The target is a bacterial ArsR family transcriptional regulator.

Target sequence: MKTVITVPRQADICNIPCFEHDKVAAVQASLAKEESRLHELAEFYKLLGNTTRLRILLALDQRELCVCDIAHVLGLSLAATSHQLKLLRDQGWLRMRNDGRMVYYRLHSEYLVKAIKGDLTLLEAKAG

Starting minibinder sequence: SEAEIEKEEDEAHDKLEKKLLKAIAKVKKKLGGKALELAIHAGRHAFFIAWFRAILKIRKRHQ

Backbone model:
């Protein structure tokens, strides 16, 4: 059983006695088992928890757009847009092609946007 | 190389897509209406999480 001891070890650790030692230890053990998966889940939510990235993904639904046109859609600089596109591409969400003049982006998978659209539908005032 | 990474990612996508489509076909036989829509939505999220995890593993191996 892991106990939170009455003496603090760091400035940001609780310095009062643990009230329910067995319950706390059980929760700590449960969370420790999930640590790697919680990190992966947090990265997943962090990727989707950005309005600019959601707008990029929706803009590319069933279409390809060049970097310049995406920047116009977003109302952002080319530099800011390219940064977001690189993040999405580096994580496998976008594919890039170059036609010799322009760089175009498309979604790697249609299922990402379908999931987002499903979420948007659930956020409507209609009965689910 | 980037080309090798993208090929592995495409292969992982195709495998996971086949599993998703089989699962959708199965729930279509059992459910209808809003229940079916919610089950398909849940399946698409499960696909996305599995795919995101596969992408992370593939890219880590090629670092």
């Amino acid at each position: 059983m892991k106990t939170v001891i009455t003496v603090p070890r760091q400035a940001d650790i609780c310095n009062i006695p643990c009230f329910e030692h067995d319950k706390v230890a059980a929760v700590q053990a449960s969370l420790a088992k999930e640590e790697s998966r919680l990190h992966e889940l947090a990265e997943f939510y962090k990727l989707l928890g950005n309005t600019t990235r959601l707008r990029i993904l929706l803009a590319l639904d069933q279409r390809e757009l060049c970097v310049c046109d995406i920047a116009h859609v977003l109302g952002l600089s080319l530099a800011a847009t390219s940064h977001q596109l690189k993040l999405l591409r580096d994580q496998g969400w976008l594919r890039m092609r170059n036609d010799g003049r322009m760089v175009y982006y498309r979604l790697h998978s249609e299922y990402l946007v379908k999931a987002i659209k499903g979420d948007l539908t659930l956020l409507e005032a209609k009965a689910g | 190389s980037e080309a090798e990474i993208e090929k592995e990612e495409d292969e992982a996508h195709d495998k996971l897509e086949k599993k998703l489509l089989k699962a959708i076909a199965k729930v279509k036989k059992k459910l209808g209406g809003k229940a079916l829509e919610l089950a398909i939505h849940a399946g698409r999220h499960a696909f996305f999480i599995a795919w995101f995890r596969a992408i992370l593993k593939i890219r880590k191996r090629h670092q």

All structures and binding outcomes described here are computational estimates, and none has been measured.

The mutant carrying His41 to Phe, in the binder's second helix, shows reduced predicted binding. His41 rests against target Ala115, Gly118 and Asp119 and forms a hydrogen bond with the aspartate. A phenyl ring cannot make that bond, which may account for the decline, but the mutant's modelled pose is too uncertain for its contacts to be read. The starting design remains the incumbent, the best design so far and the basis for the next mutant.

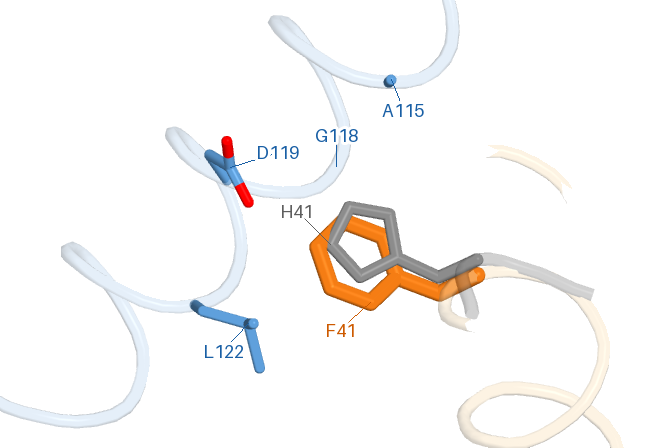
His41 to Phe beside target Ala115, Gly118, Asp119 and Leu122, with the old side chain in gray, the new one in orange and target residues in blue. These views use one predicted model apiece and draw its polar contacts as dashes; the text follows the consensus of the predictions, so the two can differ.

The binder with Glu9 to Tyr, in the first helix, roughly matches the incumbent in predicted binding. Glu9 forms a salt bridge with target Arg95, whereas tyrosine hydrogen-bonds to the backbone of target Asp90 and lies against Gly92. Binder Glu6 also loses touch with Arg95, and binder Arg59 gives up its bond to the Asp90 backbone while escaping the like charge of Arg95. These changes appear to cancel, and Glu9 is retained.

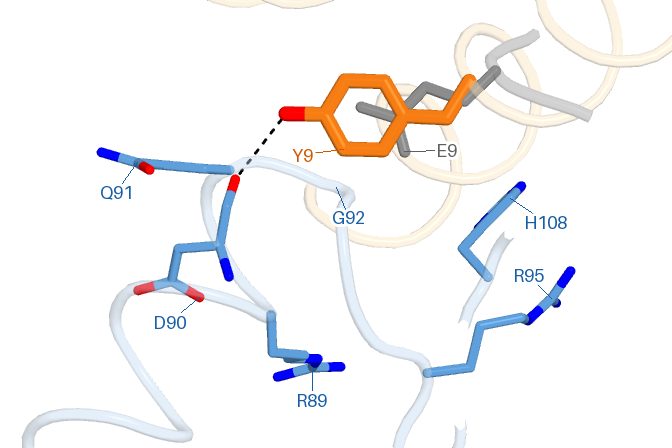
Glu9 to Tyr, shown with target Asp90, Gly92, Arg95 and nearby residues.

The predicted effect of Phe47 to Trp, in the second helix, is to leave binding about as it was. Either aromatic side chain meets target Tyr111. The larger indole finds no new partner, and contacts lapse between binder His13 and target Tyr111 and between binder Trp51 and target Ser109. The substitution is not kept.

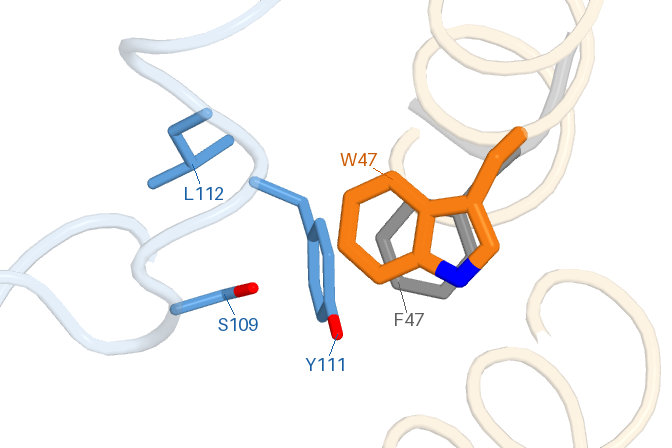
Phe47 to Trp next to target Ser109, Tyr111 and Leu112.

If Leu20 to Asp is applied to the first helix, binding is expected to stay essentially flat. Leucine touches target Tyr111, and aspartate preserves that contact while adding a hydrogen bond. However, binder Glu17 loses its own hydrogen bond to Tyr111, so one bond may simply replace another. Other shifts, including a new salt bridge from binder Glu6 to target Arg95, bring no net advantage, and Leu20 stays.

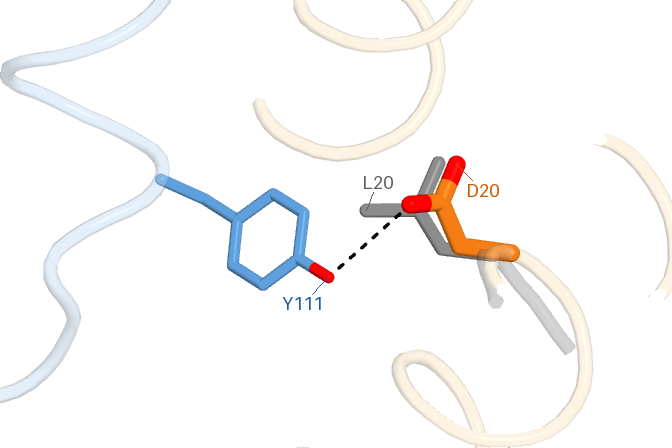
Leu20 to Asp alongside target Tyr111.

The models suggest that Phe48 to Ile, in the second helix, leaves affinity for the target far higher. Phe48 sits in a hydrophobic patch formed by target Phe44, Leu48, Trp93 and Leu112. Isoleucine gives up Leu48, keeps the rest and also reaches target Tyr111. A compact, branched side chain plausibly fits among these target rings better than another rigid ring does, although the modest change in partners does not by itself explain so large a gain. This mutant becomes the incumbent.

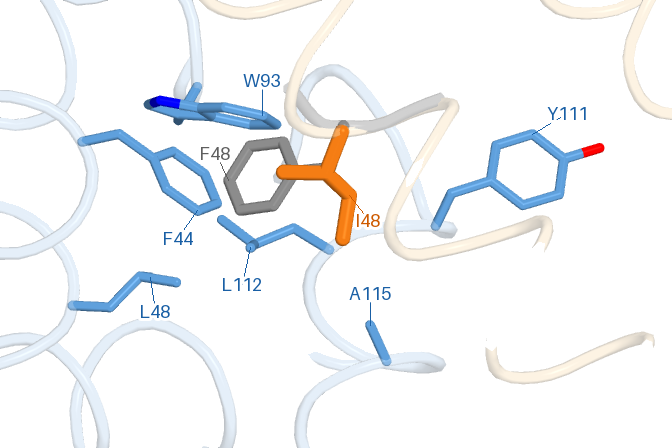
Phe48 to Ile among target Phe44, Leu48, Trp93, Tyr111 and Leu112.

One position along, the Ile49 to Met mutant shows largely unchanged predicted binding. Both side chains make nonpolar contact with target Phe44, and the longer, more flexible methionine reaches nothing further. The incumbent keeps Ile49.

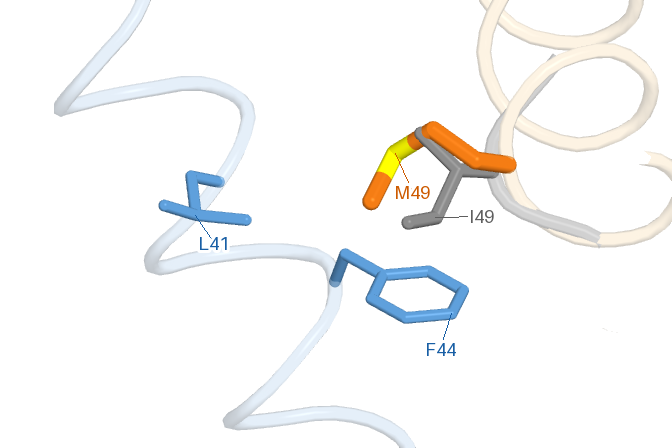
Ile49 to Met near target Leu41 and Phe44.

The binder with Phe52 to His, also in the second helix, is predicted to bind about as well as the incumbent. Phe52 lies against target Glu43, Phe44 and Trp93. Histidine loses Glu43 but stays with the aromatic partners, suggesting that a smaller, more polar ring is adequate here. With no gain, Phe52 is retained.

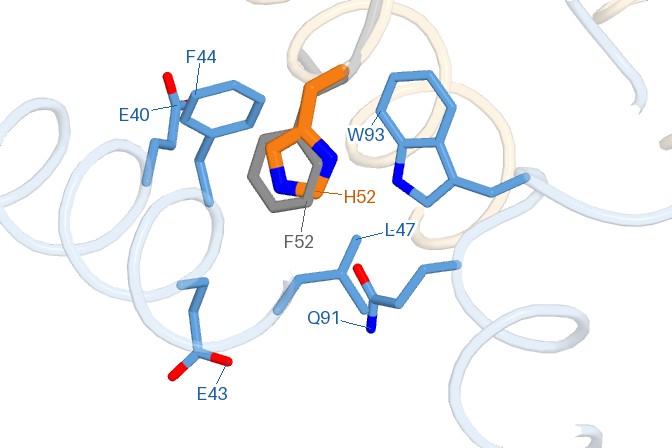
Phe52 to His, with target Glu43, Phe44, Trp93 and their neighbors.

What Phe52 to Leu does is reduce predicted binding. Like histidine, leucine loses target Glu43 and keeps Phe44 and Trp93, so the partners alone do not distinguish the two mutants. One inference is that a flat ring suits these aromatic target residues better than an aliphatic group, and that hydrophobicity is not sufficient. The substitution is discarded.

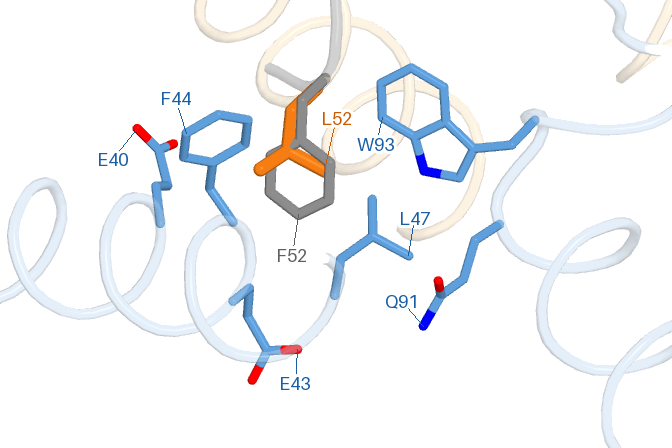
Phe52 to Leu amid target residues including Glu43, Phe44 and Trp93.

If His41 to Met is introduced into the second helix, computed binding drops sharply. Methionine touches target Gly118 and Leu122 but forfeits histidine's contacts with Ala115 and Asp119, including the hydrogen bond. Binder Ile48 also separates from target Trp93. Both nonpolar replacements at position 41 therefore fare worse, consistent with a need for a hydrogen-bond donor facing the Asp119 carboxylate. His41 stays.

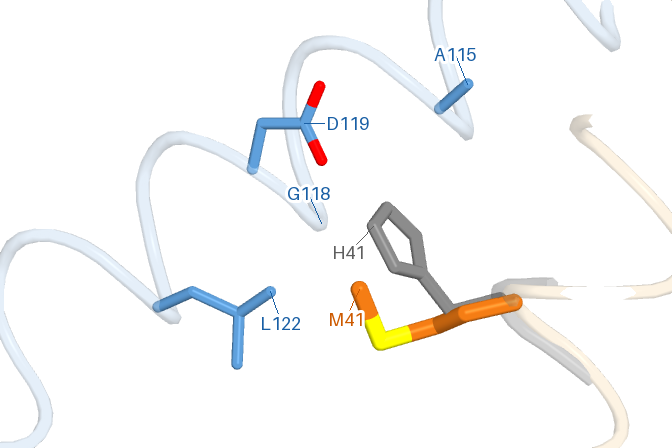
His41 to Met beside target Ala115, Gly118, Asp119 and Leu122.

It appears that Leu20 to Glu, in the first helix, leaves predicted affinity lower. Glutamate still touches target Tyr111, but lacks the hydrogen bond that aspartate makes in the earlier mutant. Binder Glu17 also ends up near the like charge of target Glu110. That repulsion, together with an acid left without a bonding partner, may explain the loss. The incumbent is unchanged.

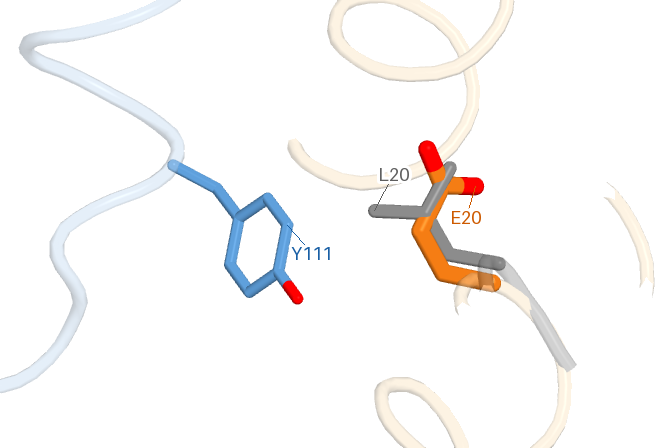
Leu20 to Glu next to target Tyr111.

The Leu20 to Phe mutant shows about the same modelled binding as the incumbent. The phenyl ring takes over leucine's contact with target Tyr111 and adds no other. Extra aromatic surface seems to be tolerated without benefit, and Leu20 is again retained.

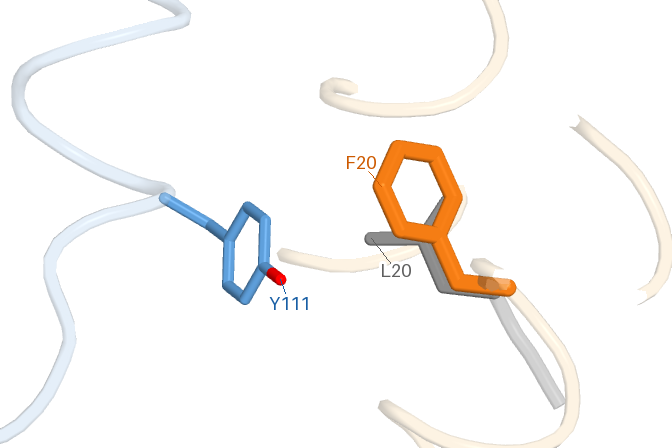
Leu20 to Phe, shown with target Tyr111.

The binder with Trp51 to Tyr, in the second helix, is predicted to outbind the incumbent. Tyrosine maintains tryptophan's contacts with target Trp93 and His108 and adds a hydrogen bond to His108. Elsewhere, binder Glu2 now meets target Arg89, and binder Ile55 meets target Trp93. The gain may come from the polar hydroxyl, from closer seating allowed by the smaller ring, or from both. Tyr51 is carried forward with Ile48.

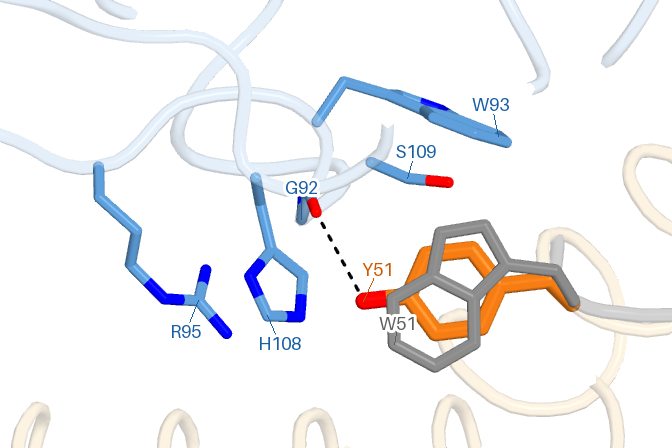
Trp51 to Tyr among target Gly92, Trp93, Arg95, His108 and Ser109.

The computed effect of Arg44 to Tyr, in the second helix, is to boost binding. Arg44 lies against target Lys114, placing positive charges close together. Tyrosine keeps that contact without the charge and extends it to target Tyr111 and Ala115. Relief of repulsion and broader nonpolar contact probably both contribute. Tyr44 joins the incumbent.

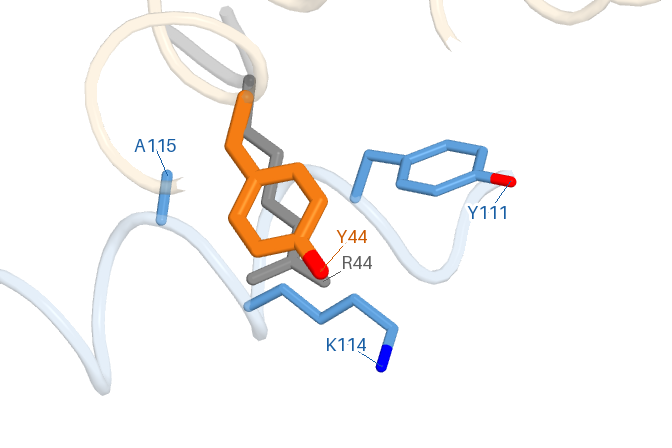
Arg44 to Tyr beside target Tyr111, Lys114 and Ala115.

If Phe47 to Trp is applied to this incumbent, binding is expected to go down. Tryptophan retains phenylalanine's contact with target Tyr111 and adds Ser109. However, binder His13 parts from target Tyr111, binder Ile55 parts from target Trp93, and binder Arg53 loses its salt bridge with target Glu40. The same substitution is neutral in the starting design, so the revised interface may have less room for a bulky indole. Phe47 stays.

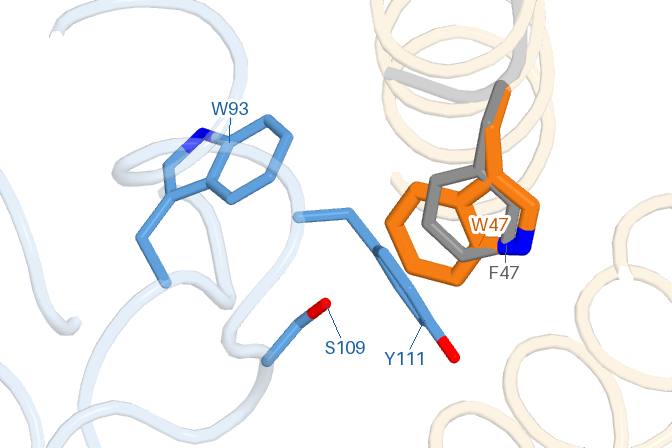
Phe47 to Trp near target Trp93, Ser109 and Tyr111.

It would seem that Arg53 to His, in the second helix, leaves predicted affinity roughly where it was. Arginine's salt bridge with target Glu40 gives way to a hydrogen bond and close contact with the same residue. The carboxylate apparently accepts either kind of polar partner, and Arg53 is retained.

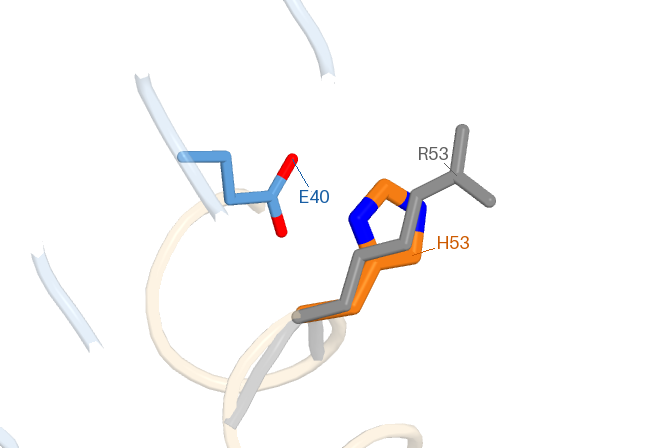
Arg53 to His alongside target Glu40.

A helical turn further on, the Leu56 to His mutant shows little change in predicted binding. Leucine rests against target Glu40, while histidine instead hydrogen-bonds to target Gln91. The exchange appears to be an even one, and Leu56 stays.

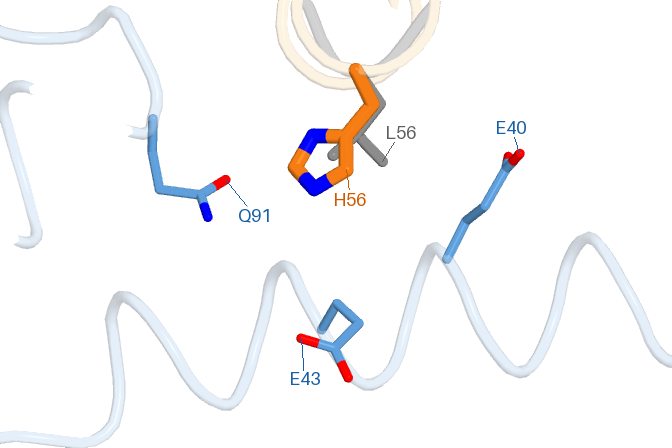
Leu56 to His, shown with target Glu40, Glu43 and Gln91.

The binder with Ile55 to Val, in the second helix, outperforms the incumbent in predicted binding. The shorter valine keeps target Gln91 and Gly92 but no longer reaches Trp93. Binder Tyr51 leaves target His108, losing that hydrogen bond, and meets Gly92, while binder Phe52 exchanges target Trp93 for Gln91. Binder Glu6 also gains a salt bridge with target Arg89. Less bulk may let the helix settle toward the target's Gly92 loop, although such mixed changes point to no single cause. Val55 is kept.

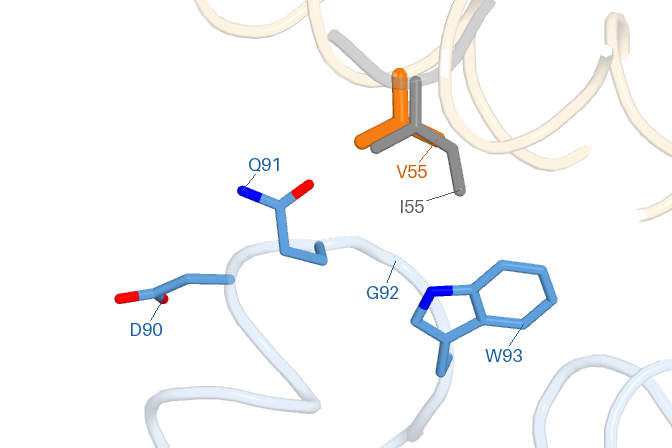
Ile55 to Val beside target Asp90, Gln91, Gly92 and Trp93.

The best design overall combines Arg44 to Tyr, Phe48 to Ile, Trp51 to Tyr and Ile55 to Val. It is predicted to bind far better than the starting design, and its interface is modelled with confidence.

Final sequence: SEAEIEKEEDEAHDKLEKKLLKAIAKVKKKLGGKALELAIHAGYHAFIIAYFRAVLKIRKRHQ

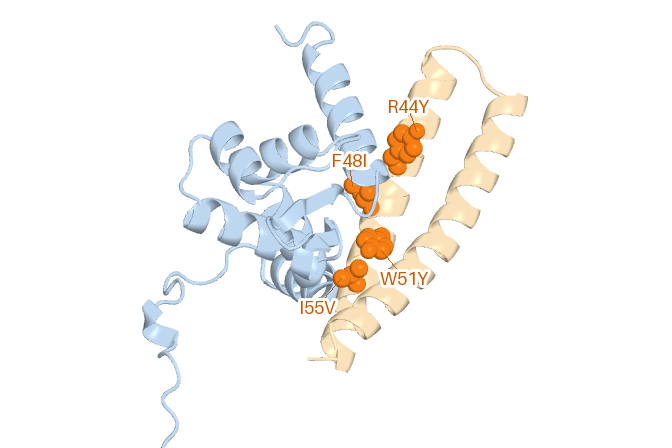
The whole final complex, with the target in pale blue, the binder in pale orange and the side chains that differ from the start as orange spheres.

The predictions favor a binder whose second helix presents closely fitted side chains to the target surface around Phe44, Trp93, Tyr111 and Leu112. The strongest preferences are for a compact, branched isoleucine at binder position 48 and for histidine at 41, where it can hydrogen-bond to target Asp119. Also favored are an uncharged tyrosine at 44 beside target Lys114, tyrosine at 51 and a small valine at 55 against the target's Gly92 loop, and a ring at 52. In the first helix, acidic side chains pair with target Arg89 and Arg95, while binder His13 and Glu17 hydrogen-bond to target Ser109 and Tyr111, respectively, though most of these positions are untested. Binder positions 9, 49, 53 and 56 tolerate the alternatives tried without benefiting from them. The models disfavor nonpolar replacements at 41, arginine at 44, leucine at 52, glutamate at 20 and extra bulk at 47, 48, 51 and 55.